# An antibody Fv against an Actinoplanes C2H2-type domain protein

The target was a C2H2-type domain-containing protein from Actinoplanes, possibly just one domain of it.

Target sequence: MREAVVPYDCADCGHDATAAFGELLLHGRLHWSLSHACAAGPIEACGRDESPTGLRQALLDQCGTYHLRLLSGDHVRVMKVLRDRGTSLRDIPAAVAALRDPGLPGTEAELRLLATHLAAIGATVRLERPG

Starting Fv: VH: QVQLLESGGKLVKPGGSLRLSCAASGFTISDYRMIWIRQAPGKGLEWISYITANNDNAIYADSLMGRFTISRDNAKNSLYLQMNSLRTEDTAVYYCARAEEELINILAYEVYIDHWGQGTLVTVSS VL: DIVMTQSPLSLPVTPGEPASISCRSSQSLLSKTGNNYLEWYLQKPGQSPQLLIYLASNRFSGVPDRFSGSGSGTDFTLKISRVEAEDAGVYYCMQNHKTPYTFGGGTKVEIK

The two are predicted to dock like this:
Amino acid sequence: MREAVVPYDCADCGHDATAAFGELLLHGRLHWSLSHACAAGPIEACGRDESPTGLRQALLDQCGTYHLRLLSGDHVRVMKVLRDRGTSLRDIPAAVAALRDPGLPGTEAELRLLATHLAAIGATVRLERPG
Amino acid sequence: QVQLLESGGKLVKPGGSLRLSCAASGFTISDYRMIWIRQAPGKGLEWISYITANNDNAIYADSLMGRFTISRDNAKNSLYLQMNSLRTEDTAVYYCARAEEELINILAYEVYIDHWGQGTLVTVSS
Amino acid sequence: DIVMTQSPLSLPVTPGEPASISCRSSQSLLSKTGNNYLEWYLQKPGQSPQLLIYLASNRFSGVPDRFSGSGSGTDFTLKISRVEAEDAGVYYCMQNHKTPYTFGGGTKVEIK
Repeated sequence: MREAVVPYDCADCGHDATAAFGELLLHGRLHWSLSHACAAGPIEACGRDESPTGLRQALLDQCGTYHLRLLSGDHVRVMKVLRDRGTSLRDIPAAVAALRDPGLPGTEAELRLLATHLAAIGATVRLERPG
Repeated sequence: QVQLLESGGKLVKPGGSLRLSCAASGFTISDYRMIWIRQAPGKGLEWISYITANNDNAIYADSLMGRFTISRDNAKNSLYLQMNSLRTEDTAVYYCARAEEELINILAYEVYIDHWGQGTLVTVSS
Repeated sequence: DIVMTQSPLSLPVTPGEPASISCRSSQSLLSKTGNNYLEWYLQKPGQSPQLLIYLASNRFSGVPDRFSGSGSGTDFTLKISRVEAEDAGVYYCMQNHKTPYTFGGGTKVEIK
């Protein structure tokens, strides 16, 4: 699991403390976690489906932006997958175009989830690492 | 009703020792961060020390760390300040205080003093 | 250590008039998470201090609306929109950003 280091204000460790933020794919859903190691015991928070926007950006900045490329797949089924993921109807044509070239950007976990959904409709995809 | 009552302040000669007590009522002392703050006559406030809830971690003002010890006795619901090697500069009213902790968001929480005792006067003079 | 400097040292005020107290810190009190760790306390004559404001601008429970805090980083202000007789006393700012926690020197508000 890739993790980003983010600022954390701890009354015991000080306001220069940090927490680890990560995403993972679990049972077909996006999960996120935040943890701060403290002498009094770990402080943890978690959630699913949508990572907090500022924390997601920390993953992109520190762990890199991945790209998911569509290599083959039925156009109408791909559009449905993107719509079910939350892409607005107006944005679908641009999102499909981006998925083909240069690739749809995102975190590793969110793109692996999308890849799972595209594979389920018979599409072939490639997850491209940063750099 | 939350109450804090300090006791033990008296006249002590330089080099002496003194133990201050703070009896807490209306709450369980081990659930809260507790604080000592002092005020020299005619002067401002000076933070001395706190002790954390539950794990009893103690933090001191740098100039006082070697001479003063904060502690608590959960069975007696009381906070203590042991003061050794007292100096004339330690003459002050000593306040016991309770801190509350408030979650701000996923990344932060705040600590603020919500209750003060009435203070006990320590005079260090020859 | 973070030095807290208040001005003015003494502030005579006519009842019903506004008052403004300045507090400046030698280092920023703004954390990387965006919080300003500054508090305001009032010590009325013969009494223990009481909390007015925390996190620079949050009024503590029971504190009247005429009290407001503002500022960020190193410069902070406490305002009293209409001073009442009961507001007399010494006002202290305090930083709880870094230990040792430190207070300003105080501002004595006197009702004339």

The site ran along a strand (Val6 to Asp9) into a loop bearing Ala11, Asp12 and His15, beside a hydrophobic patch of Trp32, Leu34, Ala45 and Leu55. Binder residues are marked HC (heavy chain) or LC (light chain) and numbered sequentially along each chain; unmarked residues are the target's.

All structures and effects were computed from predicted complexes, not measured. Each mutant was built on the current lead and compared with it, beginning with the starting Fv.

## The strand and its surroundings

The short version for HC L107W with LC T33N/N35H: likely much worse binding. The mutant could not be placed reliably on the target. HC Leu107 had nestled against Tyr8, Leu34 and Leu55, while LC Thr33 and LC Asn35 had hydrogen-bonded to Asp9. Tryptophan may have been too bulky, though the LC changes could also have been responsible.

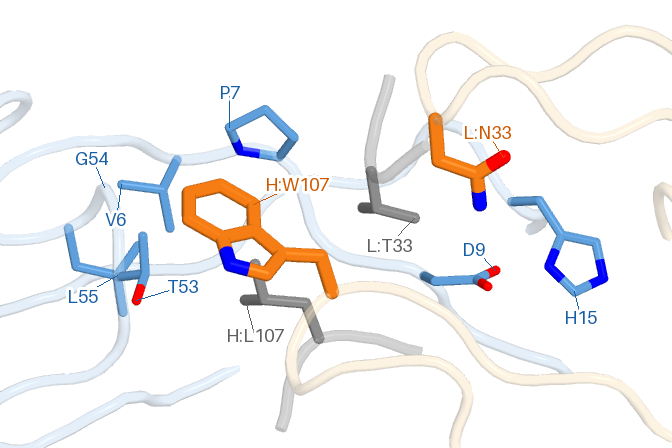
HC L107W and LC T33N near target Pro7, Asp9 and Leu55, with old side chains gray, new ones orange and target residues blue. Each close-up shows one of several predicted models, with close polar atoms joined by dashes; the text goes by what most predictions agree on, which may be fewer bonds.

HC R33K/I106R with LC N35D was predicted to be strongly unfavorable, and its binding geometry was uncertain. HC Ile106 had lain against Trp32, Leu34 and Ala45, a poor setting for a charged arginine. LC Asp35 would have put an acid beside Asp9, and HC Lys33 replaced the arginine paired with Asp12.

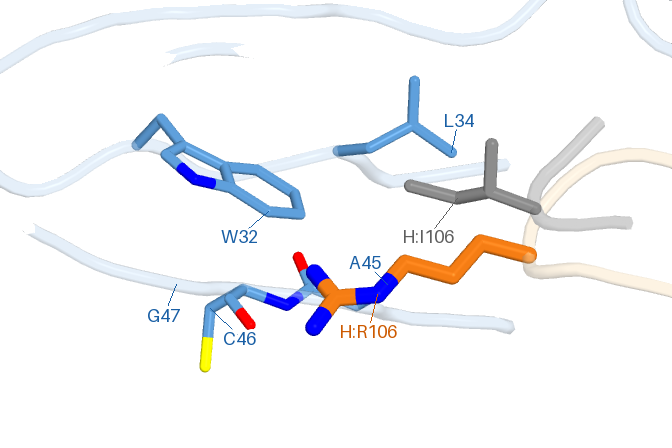
HC I106R laid onto the earlier design's pose, near target Trp32, Leu34 and Ala45.

In the HC Y50L/A108M plus LC Y37F mutant, modelled binding was far weaker than in the current lead. No dependable complex emerged. Phenylalanine lacks the hydroxyl with which LC Tyr37 had bonded to Asp9, and methionine may have crowded the spot where HC Ala108 met that same residue. HC Tyr50 had only grazed Ala11.

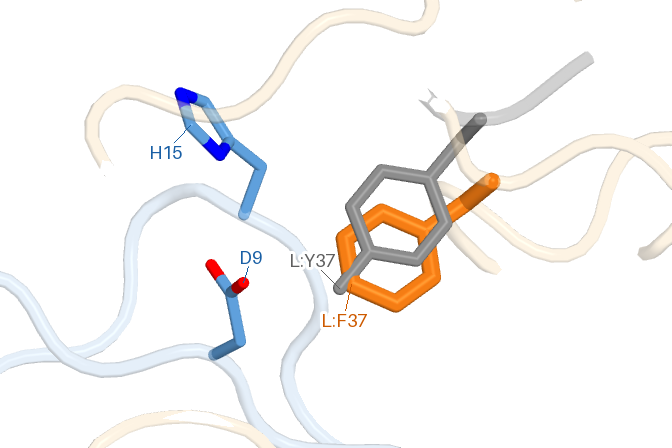
LC Y37F beside target Asp9 and His15.

For HC L107F/A108E, the forecast was much worse binding, again without a trustworthy placement. HC Glu108 would have brought negative charge up to Asp9, and HC Phe107 a rigid ring into the leucine's space. Either could have disturbed the backbone hydrogen bond between HC Leu107 and Asp9.

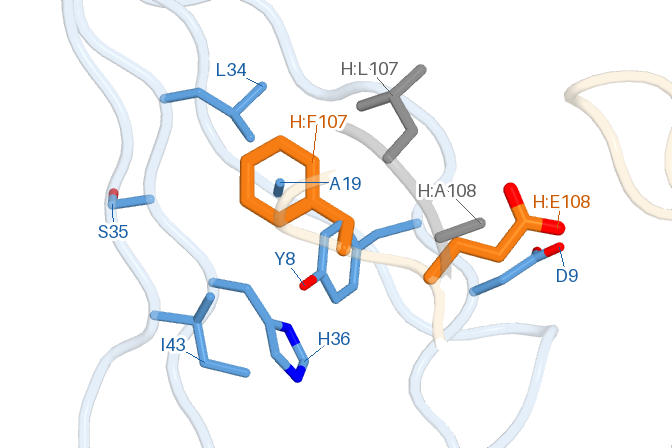
HC L107F/A108E laid onto the earlier design's pose, near target Tyr8, Asp9 and Leu34.

HC I106L/Y109W was favorable in the prediction and became the current lead. HC Leu106 kept the contact with Trp32 but exchanged Leu34 and Ala45 for Pro52. HC Tyr109 had rested on Cys10 and Ala11, bonding to the latter's backbone. HC Trp109 instead lay against Tyr8, hydrogen-bonded to it, and made a backbone-to-backbone bond with Asp9. Closer pairing with the strand plausibly helped, although the two changes were not separated.

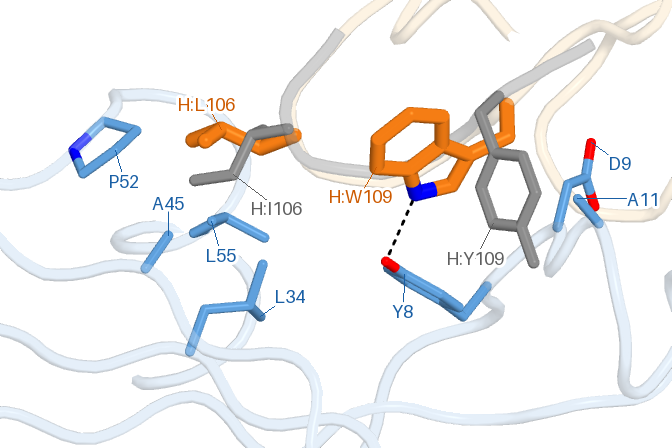
HC I106L/Y109W among target Tyr8, Asp9, Ala11, Leu34 and Pro52.

With HC T52K and LC N35H/Y37N, the computed hold on the target was far weaker than the current lead's. HC Lys52, like the threonine, only brushed Asp12, and LC His35 kept the bond to Asp9. The shorter LC Asn37, however, lost Asp9 and bonded to His15, while LC His97 lost its hydrogen bonds to His15. New contacts from LC Asn96 to His15 and HC Trp109 to Ala11 apparently did not compensate.

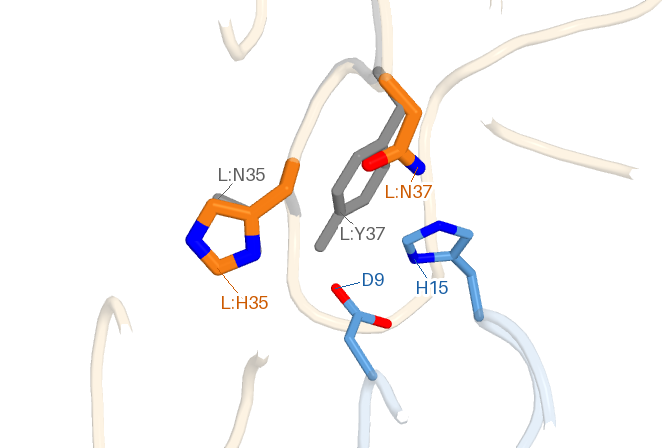
LC N35H/Y37N beside target Asp9 and His15.

The short version for HC L106P/W109F/V111D: likely much worse binding. HC Pro106 retained Pro52 but lost Trp32. HC Phe109, which has no ring NH to donate, scarcely reached Tyr8 or Asp9, and the hydrogen bonds to both disappeared. HC Asp111 gave up most of the valine's contact with Ala11. Contacts thinned at every changed position, so none could be singled out.

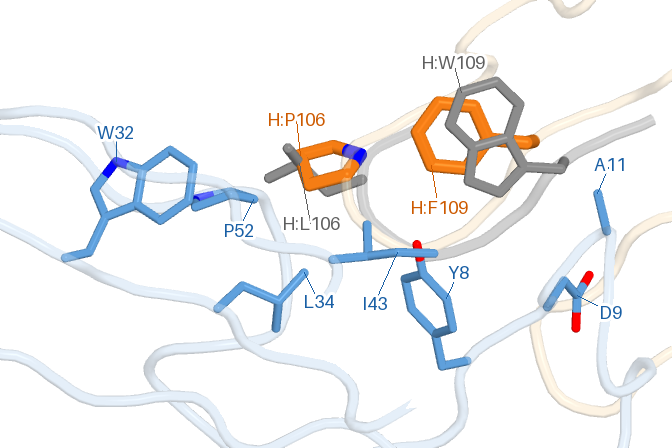
HC L106P/W109F near target Tyr8, Asp9, Trp32 and Pro52.

## The loop from Ala11 to His15

HC R33K/T52K/L103Q came out favorable in the modelling and was carried forward as the current lead. HC Lys33 kept the arginine's hydrogen bond to the Ala11 backbone but lost the salt bridge to Asp12. HC Lys52 now settled against Asp12, and HC residue 103 had no lasting target contact before or after. A positive charge near Asp12 may have helped, but the contacts did not clearly explain the gain. Both lysines had appeared in poorer mutants, which showed how much companion changes could matter.

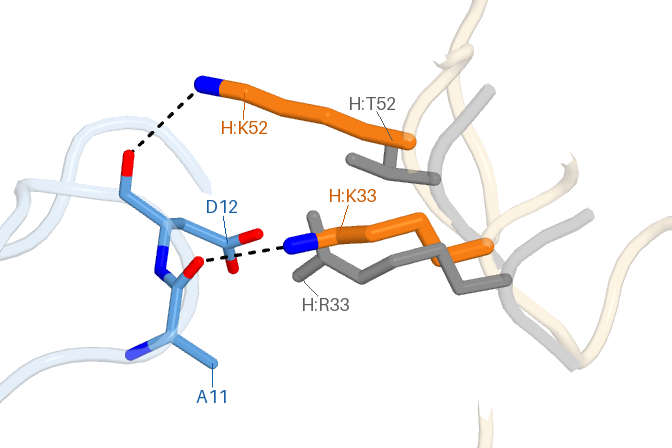
HC R33K/T52K beside target Ala11 and Asp12.

In the HC V111A plus LC N96D mutant, predicted binding was about as strong as in the current lead, which was kept. The smaller HC Ala111 largely withdrew from Ala11, and LC residue 96 remained at the fringe of His15. Neither contact seemed essential.

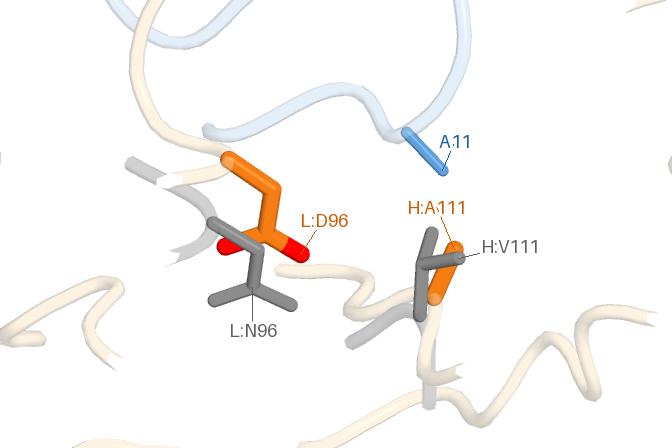
HC V111A and LC N96D, shown with target Ala11.

For HC K33R/E101L with LC S31Q, the expectation was much worse binding, and the docking was unresolved. HC Arg33 had been accommodated in earlier leads, making it a less likely cause. HC Leu101 removed an acid near Asp12, but put a hydrophobic group by that charge. LC Gln31 may have been too long to reproduce the serine's hydrogen bond to Asp9.

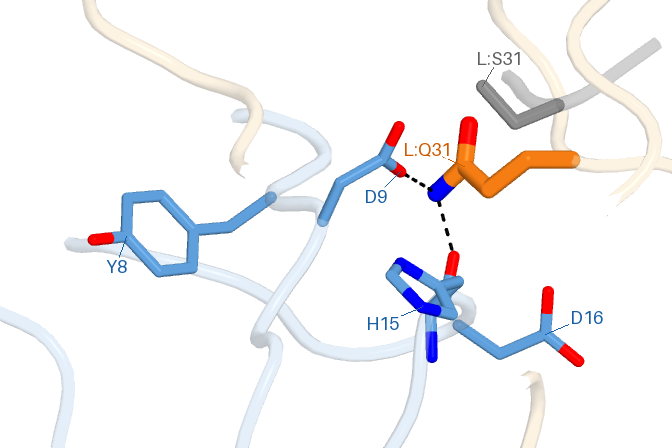
LC S31Q near target Tyr8, Asp9, His15 and Asp16.

HC E101D/L106V with LC H97R had essentially no computed effect and was not adopted. HC Val106 preserved the Trp32 and Pro52 contacts, while HC Asp101 drew back from Ala11 and Asp12. LC Arg97 kept the backbone bond to His15 and traded the side-chain bond for a salt bridge with Asp16. Elsewhere, HC Lys33 lost its bond to Ala11 and HC Leu107 its contact with Tyr8, so gains and losses may have cancelled.

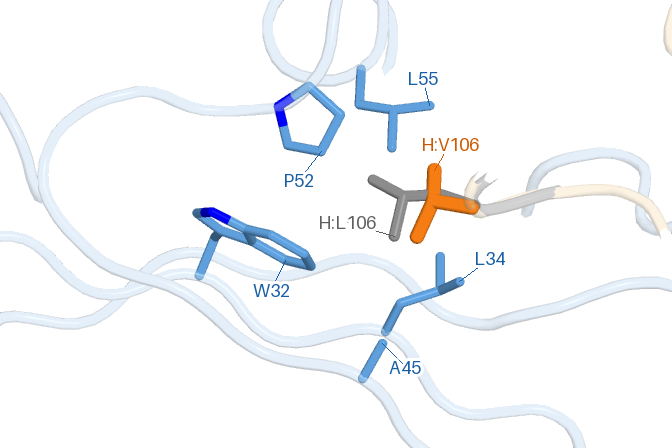
HC L106V near target Trp32, Leu34 and Pro52.

With HC K33Y/K52Y, modelled affinity roughly matched the current lead's, and the lysines stayed. HC Tyr33 bonded to Asp12 in place of the Ala11 backbone. HC Tyr52 still leaned on Asp12 and added a hydrogen bond to its backbone. Neutral hydrogen-bonding side chains thus seemed able to replace positive ones here.

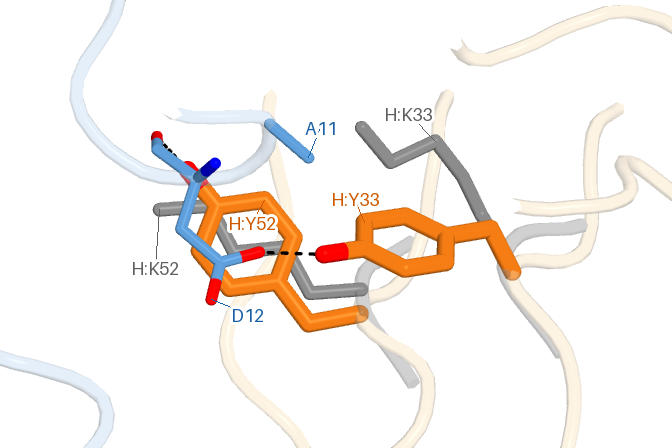
HC K33Y/K52Y beside target Ala11 and Asp12.

The short version for HC K52R with LC N35Q/H97N: likely no change, so the current lead stood. HC Arg52 added a bond to the Asp12 backbone. LC Asn97 kept the hydrogen bonds to His15 but lost the histidine's close packing. LC Gln35 only skimmed Asp9, as the asparagine did in this lead.

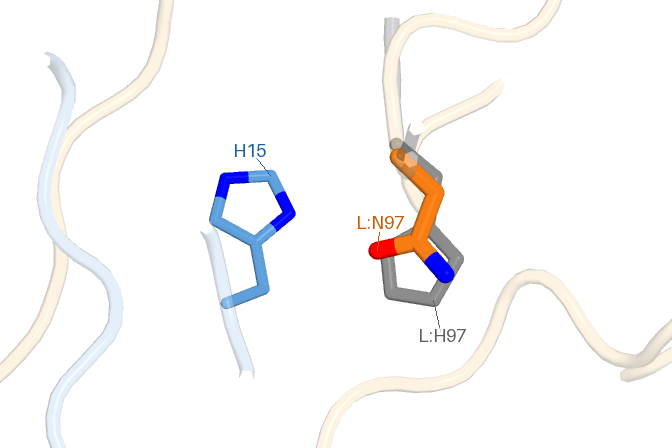
LC H97N beside target His15.

## The hydrophobic patch and the acidic residues

HC L107E with LC N35L was strongly unfavorable by prediction. HC Glu107 kept the backbone bond to Asp9 and touched Leu55, but lost Tyr8 and Leu34. LC residue 35 stayed marginal to Asp9. The likelier cause was therefore a carboxylate on a nonpolar surface, which suggested that the backbone bond alone was not enough.

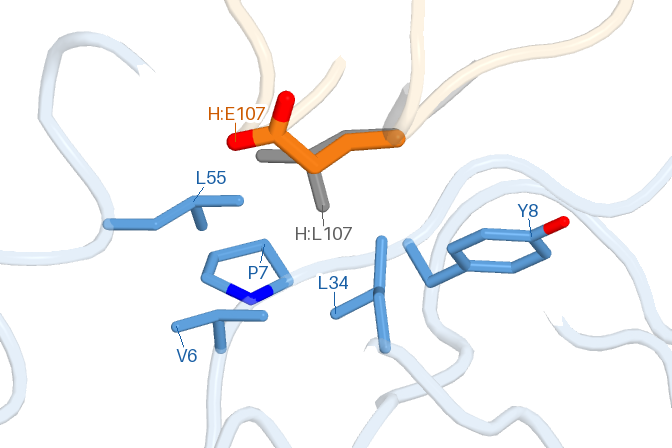
HC L107E near target Tyr8, Leu34 and Leu55.

In the HC L107H plus LC S31K/N35Y mutant, binding was expected to be far weaker than in the current lead, and no credible arrangement was found. HC His107 offered a polar ring where leucine had met Tyr8, Leu34 and Leu55. LC Lys31 could in principle attract Asp9, but it and LC Tyr35 were much larger than the residues they replaced and may not have fitted.

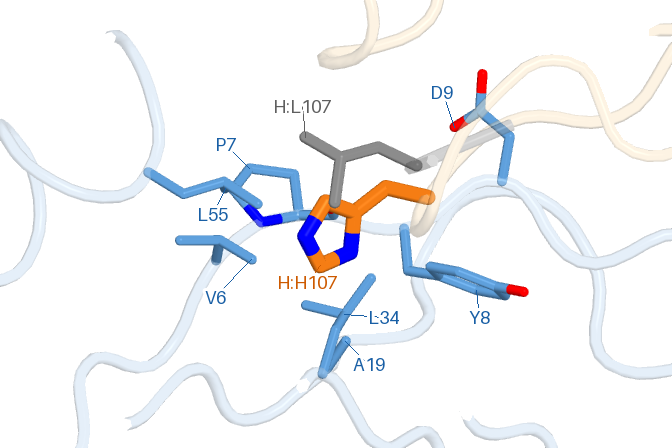
HC L107H laid onto the earlier design's pose, near target Tyr8, Leu34 and Leu55.

For HC K33R/K52L/E101T, the forecast was better binding, and it became the current lead. HC Arg33 kept the Ala11 backbone bond and restored the salt bridge to Asp12. HC Leu52 rested against Asp12, as the lysine had. HC Thr101 had little contact with Ala11, but removed the glutamate's negative charge from beside Asp12. Better charge matching was a plausible reason, though no change was tested alone.

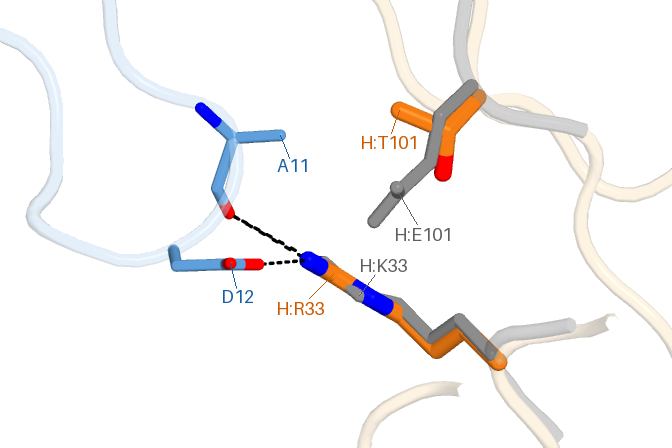
HC K33R/E101T beside target Ala11 and Asp12.

## What the target wants

That mutant was the best overall, with a confidently modelled interface and far better predicted binding than the start. It carried HC T52L/E101T/L103Q/I106L/Y109W and the original LC.

Final Fv: VH: QVQLLESGGKLVKPGGSLRLSCAASGFTISDYRMIWIRQAPGKGLEWISYILANNDNAIYADSLMGRFTISRDNAKNSLYLQMNSLRTEDTAVYYCARAETEQINLLAWEVYIDHWGQGTLVTVSS VL: DIVMTQSPLSLPVTPGEPASISCRSSQSLLSKTGNNYLEWYLQKPGQSPQLLIYLASNRFSGVPDRFSGSGSGTDFTLKISRVEAEDAGVYYCMQNHKTPYTFGGGTKVEIK

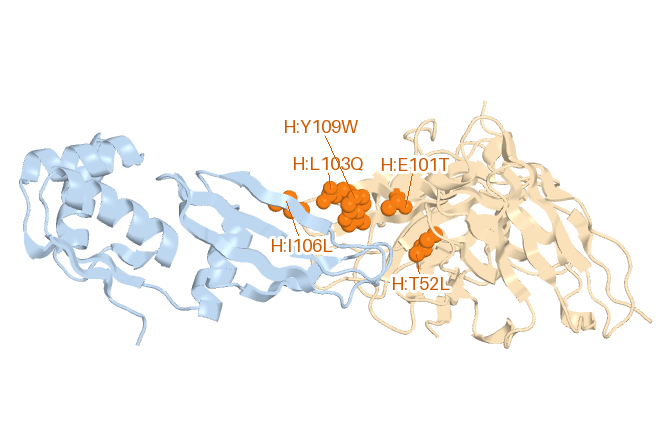
The final complex, with the target pale blue, the binder pale orange and side chains that differ from the start as orange spheres.

The predictions favored an HC CDR3 that paired with the strand at Asp9 and covered the hydrophobic patch. That meant leucine at HC 107, tryptophan at HC 109 against Tyr8, and an aliphatic residue at HC 106 against Trp32 and Pro52, with HC Ala108 left small. Every mutant with an aromatic or charged residue at HC 107 fared far worse, though always alongside other changes.

Around Asp9, the predictions favored the original hydrogen-bond donors: LC Ser31, Thr33, Asn35 and Tyr37. His15 was served by LC His97, with asparagine or arginine apparently tolerated. Near Asp12, the preferred combination was HC Arg33 and a neutral HC Thr101, while HC 52 accepted varied side chains.

The features to avoid, on these predictions, were charge on the hydrophobic patch, acids or extra bulk beside Asp9, and loss of the hydrogen bonds made by HC Trp109 and LC Tyr37.